# Nanobody substitutions against a bacterial orphan protein, worked through in order

The target is an orphan protein from bacteria, and the sequence used here may be only one domain of it. The binder is a nanobody of 117 residues. Both chains are numbered sequentially from their first residue, so the binder numbers are not from an antibody numbering scheme.

Target sequence: MDLYYVNNNSQTTGEHEVHKNGCNFMPSNKAELGMHSTCSSAVQKAKNIYPNVDGCKFCIPNCHTR

Starting binder sequence: EVQLVESGGGLVQTGGSLRLSCTASGSIVDFSDMGWYRQVPGTQYELVAGIFEGGRIKYEDSVKGRFTISRDNAKNTLYLQMNSLKPEDTGMYYCAGQSEDTRFESWGQGTQVTVSS

Every structure and every verdict below comes from a model's prediction; nothing here has been measured at the bench.

In the starting pose, the binder sits on a mostly loop-built face of the target. The centre is greasy: the target's Phe25 and Phe58 are covered by the binder's Tyr37, Tyr45, Tyr94 and Trp107 from the framework, Phe52 from CDR2 and Ala96 from CDR3. Beside them, framework Leu47 packs against the target's Asn24, and Lys58 in CDR2 hydrogen-bonds to that same asparagine. CDR3 then runs towards a more polar edge. There the side chain of Gln98 hydrogen-bonds to the backbone of the target's Phe25, and Glu105 reaches the target's Gln11 and His19 while lying uncomfortably close to its Glu17, which carries the same charge.

Each variant below is compared with the baseline, meaning the best design so far.

## 1. p.Ala96Ile with p.Thr102Ser

With p.Ala96Ile and p.Thr102Ser, both in CDR3, the binder is predicted to hold the target more firmly, by a plain margin. This variant becomes the baseline.

Ala96 already lies against the target's Phe25 and Phe58, and Ile96 keeps both partners. Thr102 has no steady contact, whereas Ser102 gains many: its backbone hydrogen-bonds to the target's Asn7 and Asn9, its side chain hydrogen-bonds to Ser28 and to the backbone of Ser28 and Asn29, and it packs on Pro27. Elsewhere, the binder's Tyr37 gains a hydrogen bond to Asn24 and Glu105 gains one to Asn7. Isoleucine probably helps by offering the two phenylalanines more nonpolar surface than alanine, but the substitutions arrive together, so neither can be credited alone.

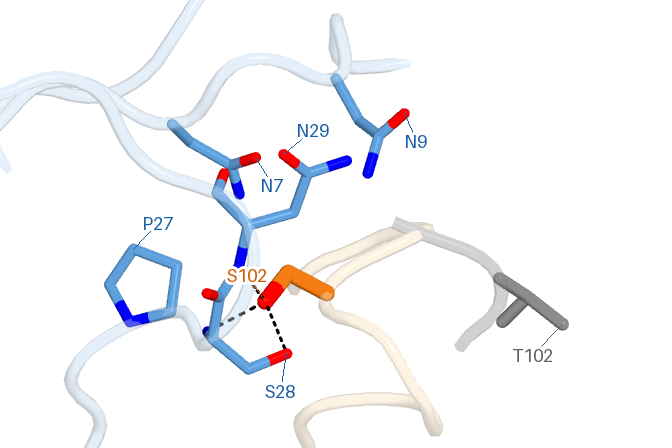
p.Thr102Ser, with the old binder laid onto the new pose: old side chain in gray, new one in orange, and the target's Asn7, Asn9, Pro27, Ser28 and Asn29 in blue. Here and below, any dashes link polar atoms that lie close in one sampled model; a bond that most other predictions lack is treated as absent in the text.

## 2. p.Gly35Tyr with p.Phe52Leu

The interface with the target after p.Gly35Tyr (CDR1) and p.Phe52Leu (CDR2) is predicted to be far less stable. The baseline stays as it was.

In the baseline, Gly35 only grazes the target's Phe25, while Phe52 packs against it properly. In the variant, neither new side chain is placed with any confidence. A likely reason is size: tyrosine is far bulkier than glycine and may not fit in so tight a spot. The loss of an aromatic ring at 52 could matter too, and this variant cannot separate the two.

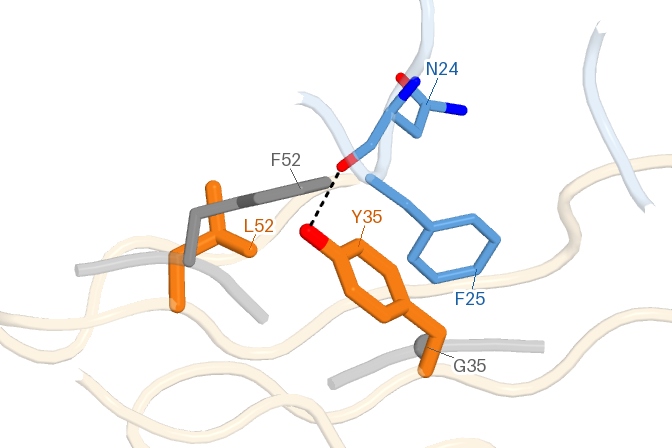
p.Gly35Tyr and p.Phe52Leu, beside the target's Asn24 and Phe25.

## 3. p.Met34Arg with p.Ile96Phe

This is the binder carrying p.Met34Arg in CDR1 and p.Ile96Phe in CDR3, and it is predicted to fall far short of the baseline in binding the target. The substitutions are not kept.

The contacts hardly explain so large a drop. Residue 34 brushes the target's Phe25 before and after, residue 96 still packs on Phe25 and Phe58, and the binder's Leu47 even picks up Phe25. One plausible cost is the positive charge that arginine brings next to a nonpolar region, though the phenylalanine could share the blame.

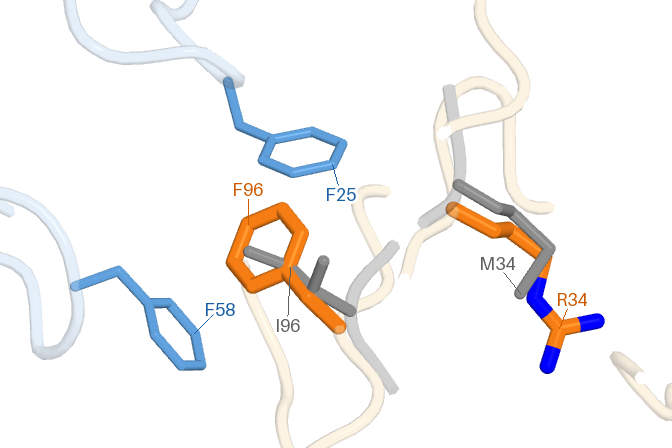
p.Met34Arg and p.Ile96Phe, near the target's Phe25 and Phe58.

## 4. p.Phe52Ala

Relative to the baseline, p.Phe52Ala in CDR2 makes the nanobody a much poorer predicted binder of the target. Phe52 stays.

This substitution stands alone, so the reading is cleaner. Phe52 packs on the target's Phe25; Ala52 has no confidently placed contact. The small alanine probably leaves part of that ring uncovered. This suggests that Phe52 is a real part of the predicted interface, and it makes the leucine at 52 a credible contributor to the earlier failure, though not a proven one.

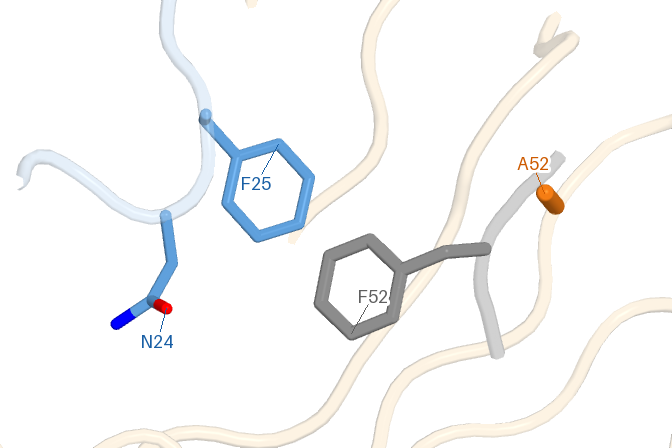
p.Phe52Ala, near the target's Asn24 and Phe25.

## 5. p.Ser102Asn

The predicted binding call for p.Ser102Asn in CDR3 is essentially no change. The baseline keeps its serine.

That is surprising on the contacts. Ser102 has backbone hydrogen bonds to the target's Asn7 and Asn9, side-chain hydrogen bonds around Ser28 and Asn29, and packing on Pro27. Asn102 merely skims Asn9, and the binder's Glu105 also loses its hydrogen bond to Asn7. The contacts do not explain the tie. A cautious inference is that the serine's long list of polar contacts is worth less than its length suggests.

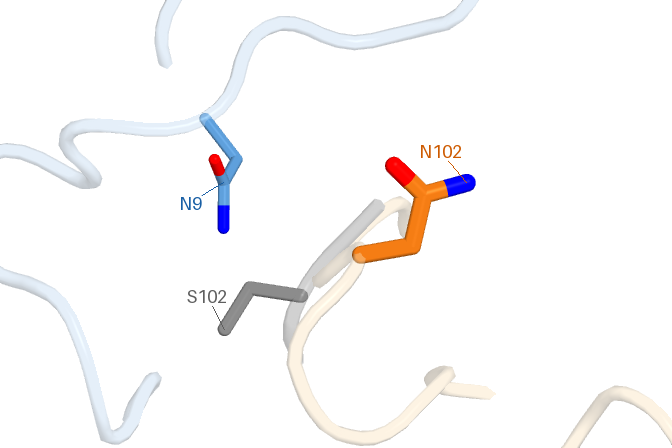
p.Ser102Asn, with the old binder laid onto the new pose, near the target's Asn9.

## 6. p.Ile96Leu

With p.Ile96Leu in CDR3, the binder is predicted to hold the target less firmly, a plain loss. Ile96 remains in the baseline.

Leu96 packs on the same two target residues, Phe25 and Phe58. The one listed difference is elsewhere: the binder's Glu105 no longer hydrogen-bonds to the target's Asn7. Leucine and isoleucine are equally nonpolar and similar in size, so the side chain's shape is probably what counts here.

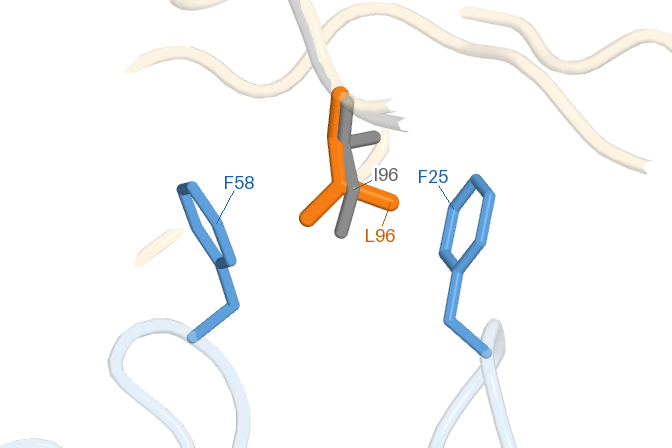
p.Ile96Leu, against the target's Phe25 and Phe58.

## 7. p.Gln98Leu

The interface with the target after p.Gln98Leu in CDR3 is predicted to be more stable, by a plain margin. Leu98 joins Ile96 and Ser102 in the baseline.

Gln98 packs on the target's Phe25 and hydrogen-bonds to its backbone through the side chain. Leu98 gives up that hydrogen bond but packs on both Phe25 and Pro27, and the binder's Leu47 now touches Phe25 as well. The likely reason is polarity: a nonpolar side chain suits this greasy patch better than an amide does.

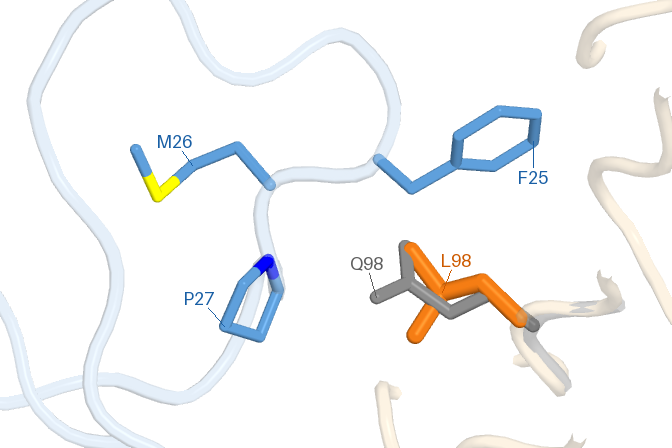
p.Gln98Leu, near the target's Phe25, Met26 and Pro27.

## 8. p.Met34Leu

This is the binder carrying p.Met34Leu in CDR1, which is predicted to do far worse than the baseline against the target. Met34 stays.

Directly, little changes: both side chains only graze the target's Phe25. The shifts are elsewhere. The binder's Leu47 loses Phe25, and Ser102 loses its backbone hydrogen bond to Asn7 and its packing on Pro27, while Phe104 and Glu105 gain contacts with Gln11. Leucine is shorter than methionine and branched, so it may support the neighbouring loops differently, but the contacts do not fully account for a drop this large.

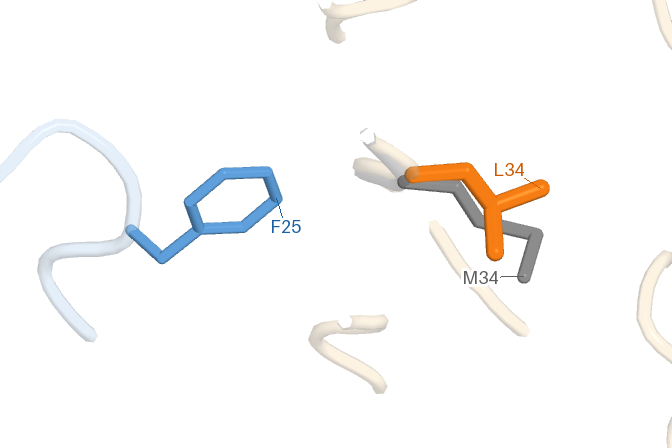
p.Met34Leu, near the target's Phe25.

## 9. p.Glu105Lys

Relative to the baseline, p.Glu105Lys in CDR3 makes the nanobody a much poorer predicted binder of the target. The glutamate is retained.

On charge alone, lysine looks attractive, since Glu105 sits close to the target's Glu17. Lys105 does form a salt bridge with Glu17 and keeps the backbone hydrogen bond to Gln11. It loses the hydrogen bonds that Glu105 makes to the target's Asn7 and His19, however, and the binder's Glu1 and Ser102 also shed contacts. The inference is that the salt bridge does not repay those losses.

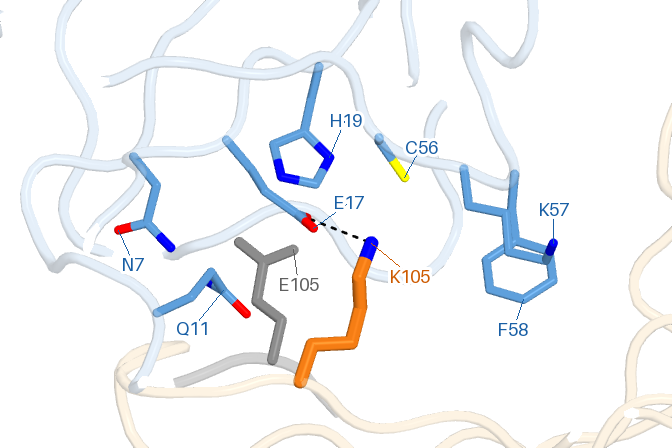
p.Glu105Lys, among target residues including Asn7, Gln11, Glu17 and His19.

## 10. p.Ile96Leu with p.Glu105Thr

The predicted binding call for p.Ile96Leu and p.Glu105Thr, both in CDR3, is a large loss. The baseline is unchanged.

Leu96 again covers the target's Phe25 and Phe58. Thr105 keeps only the backbone hydrogen bond to Gln11, so the links to Asn7 and His19 disappear. The binder's Phe104 gains packing on Gln11 and Thr12, while Leu47 lets go of Phe25. Threonine is shorter than glutamate and uncharged, which probably puts those polar partners out of reach. Leu96 is predicted to be unfavorable by itself in the earlier baseline, so the blame may be shared.

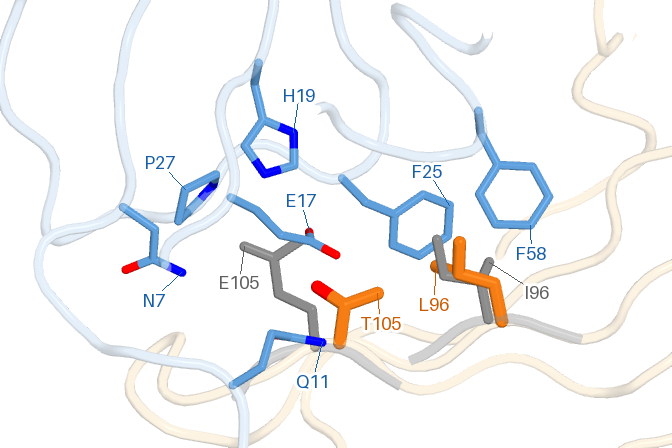
p.Ile96Leu and p.Glu105Thr, among target residues including Asn7, Gln11, His19, Phe25 and Phe58.

## 11. p.Ser102Thr with p.Arg103Asn

With p.Ser102Thr and p.Arg103Asn, neighbours in CDR3, the binder is predicted to hold the target far less firmly. Neither is carried forward.

Thr102 retains only a backbone hydrogen bond to the target's Asn9. Asn103 takes over much of the rest, where Arg103 barely made contact: it packs on Asn7, Asn9 and Pro27, and hydrogen-bonds to Asn7 and to the backbone of Asn29. The contacts are largely handed from one residue to the next, so they do not explain the size of the loss. Threonine's extra bulk may disturb the loop, but that is only a guess.

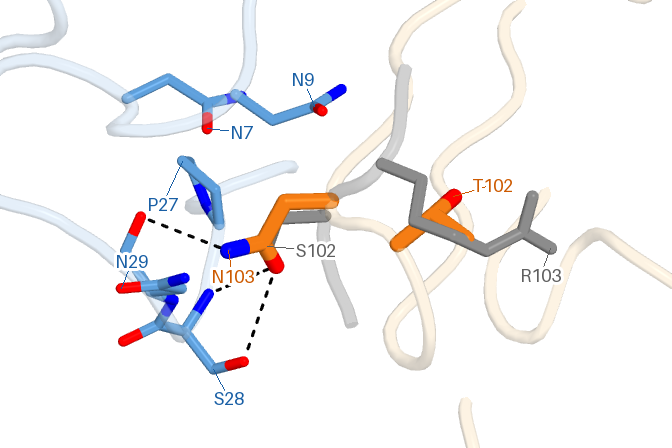
p.Ser102Thr and p.Arg103Asn, near the target's Asn7, Asn9, Pro27, Ser28 and Asn29.

## 12. p.Asp101Tyr with p.Glu105His

The interface with the target after p.Asp101Tyr and p.Glu105His, both in CDR3, is predicted to be plainly less stable. The baseline holds.

Asp101 makes a backbone hydrogen bond to the target's Asn9; Tyr101 has no steady contact. His105 keeps the backbone bond to Gln11, hydrogen-bonds to Glu17 and reaches Phe25, but misses Asn7 and His19. Ser102 loses its grip on Asn7, Asn9 and Pro27, partly offset by new contacts from the binder's Arg103. Bulky tyrosine may push this stretch of loop aside, though the two substitutions cannot be untangled.

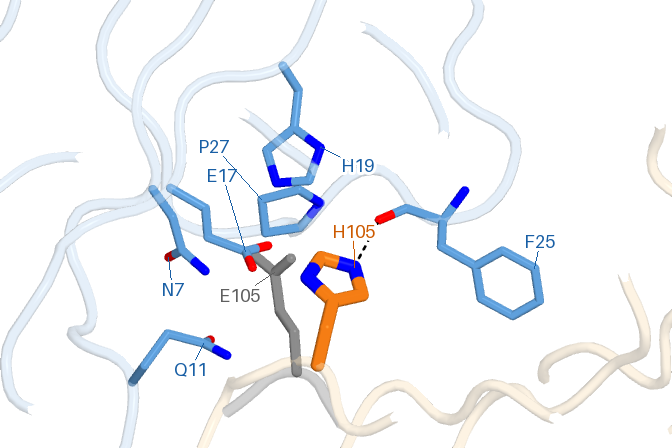
p.Glu105His, among the target's Asn7, Gln11, Glu17, His19, Phe25 and Pro27.

## 13. p.Leu98Tyr with p.Ser102Asn

This is the binder carrying p.Leu98Tyr and p.Ser102Asn in CDR3, and it is predicted to fall far behind the baseline in binding the target. Leu98 and Ser102 stay.

Tyr98 still packs on the target's Phe25 and Pro27 and adds a hydrogen bond to Asn7, so its own contacts look good. Asn102 has none that are steady, and the binder's Glu105 loses Asn7. Asn102 alone is predicted to be neutral in the earlier baseline, which points suspicion at the larger tyrosine. That baseline had Gln98, however, so the case is not closed.

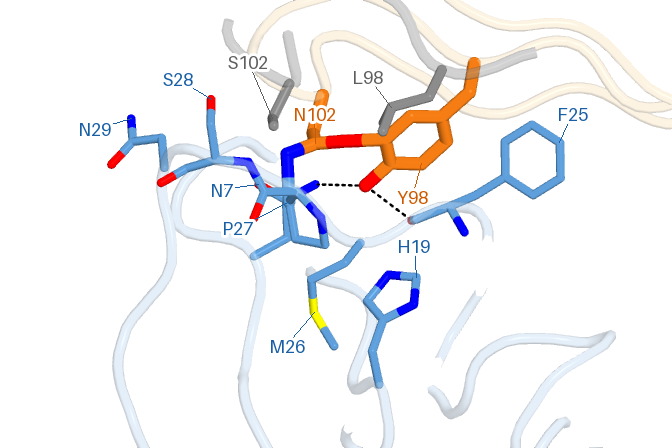
p.Leu98Tyr and p.Ser102Asn, among target residues including Asn7, Phe25, Pro27 and Ser28.

## 14. p.Asp101Tyr with p.Ser102Thr

Relative to the baseline, p.Asp101Tyr and p.Ser102Thr in CDR3 make the nanobody a much poorer predicted binder of the target. Both are dropped.

Neither new residue has a steady contact, so the backbone hydrogen bonds from 101 and 102 to the target's Asn7 and Asn9 vanish, as does the serine's reach to Pro27, Ser28 and Asn29. The binder's Glu100 gains only a hydrogen bond to Ser28. Two larger side chains in a row probably force this part of the loop away from the target.

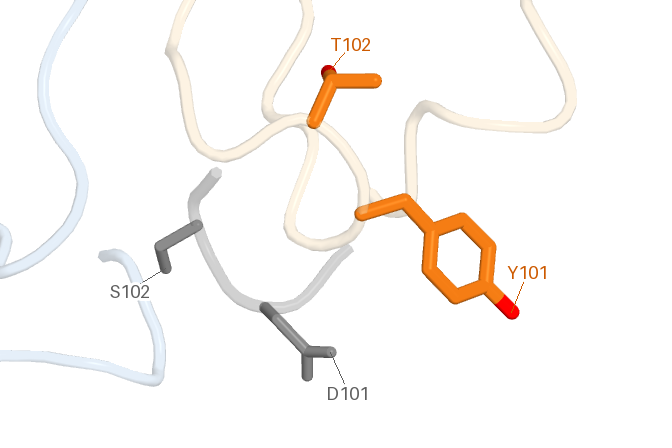
p.Asp101Tyr and p.Ser102Thr, with the old binder laid onto the new pose; no target residue is close enough to be drawn.

## 15. p.Ser102Gly with p.Arg103Asn

The predicted binding call for p.Ser102Gly and p.Arg103Asn in CDR3 is a plain loss. The baseline is kept.

Gly102 preserves the backbone hydrogen bonds to the target's Asn7 and Asn9, but has no side chain to reach Ser28 and Asn29. Asn103 adds a hydrogen bond to Asn9. The missing serine contacts are an obvious suspect, yet Asn102 loses them too with no predicted penalty, so the cause remains open.

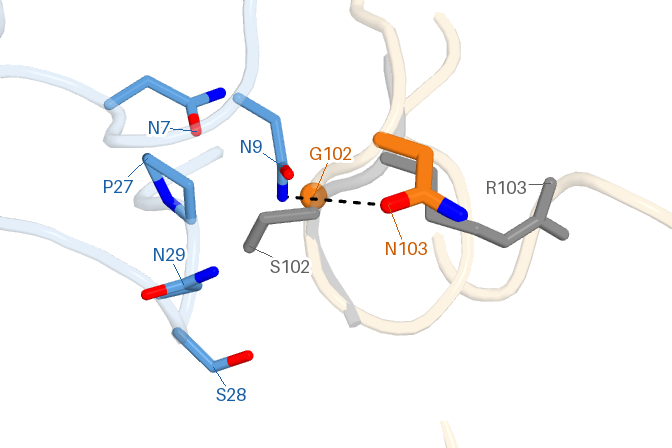
p.Ser102Gly and p.Arg103Asn, near the target's Asn7, Asn9, Pro27, Ser28 and Asn29.

## 16. p.Asp101Ala with p.Glu105Asn

With p.Asp101Ala and p.Glu105Asn in CDR3, the binder is predicted to hold the target less firmly, again by a plain margin. The baseline stands.

Ala101 has no steady contact, so the backbone bond to the target's Asn9 is gone. Asn105 keeps Gln11 and hydrogen-bonds to Glu17, but not to Asn7 or His19. Arg103 and Phe104 pick up some contacts while Ser102 loses its backbone bonds. Asparagine is shorter than glutamate and neutral, which probably costs it those two partners; the share due to Ala101 is unknown.

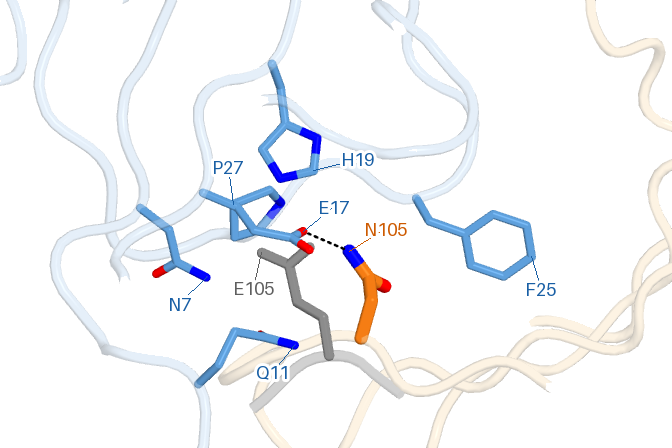
p.Glu105Asn, among the target's Asn7, Gln11, Glu17, His19, Phe25 and Pro27.

## The best design

The best predicted design is the start plus p.Ala96Ile, p.Thr102Ser and p.Gln98Leu. It is predicted to bind far better than the starting nanobody, with moderate confidence in the modelled interface.

Final binder sequence: EVQLVESGGGLVQTGGSLRLSCTASGSIVDFSDMGWYRQVPGTQYELVAGIFEGGRIKYEDSVKGRFTISRDNAKNTLYLQMNSLKPEDTGMYYCIGLSEDSRFESWGQGTQVTVSS

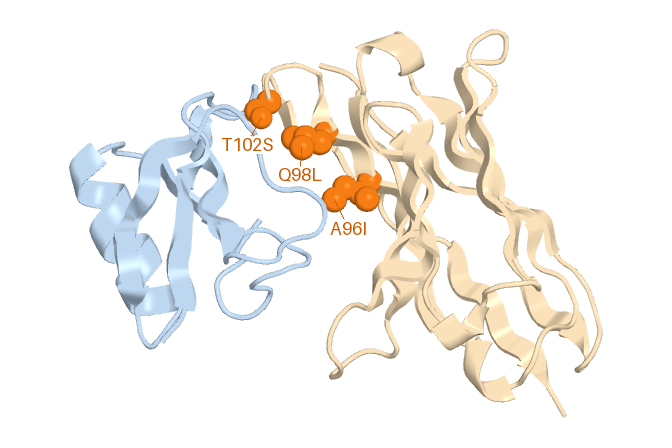
The whole final complex, with the target in pale blue, the binder in pale orange and the side chains that differ from the start as orange spheres.

## What this target wants from a binder

The predictions favor a nonpolar, largely aromatic surface over the target's Phe25 and Phe58. Tyr37, Tyr45, Tyr94 and Trp107 supply much of it from the framework, though none of them is tested here. Phe52 is tested, and trimming it to alanine is predicted to be very costly. At 96, isoleucine is favored over leucine, and phenylalanine did poorly in company with another substitution, so shape seems to matter as well as greasiness. At 98, leucine is favored over glutamine beside Phe25 and Pro27; tyrosine looks doubtful, but was tried only in a pair.

At the polar edge, the predictions favor glutamate at 105, which hydrogen-bonds to the target's Asn7 and His19 despite its neighbour Glu17. Lysine alone fares far worse, and threonine, histidine and asparagine all sit in losing pairs. At 102, serine and asparagine look interchangeable in the one direct comparison, while threonine and glycine appear only in losing pairs. Asp101 and Arg103 are best left alone for now, on similarly paired evidence.

Finally, a light touch does not make a position free to change. Met34 barely meets the target, yet leucine there is predicted to be very costly, and arginine fails in a pair. The substitutions to avoid are those that shrink Phe52, disturb Met34 or swap Glu105 for a positive charge. A longer list of contacts is not by itself a reason to expect better binding.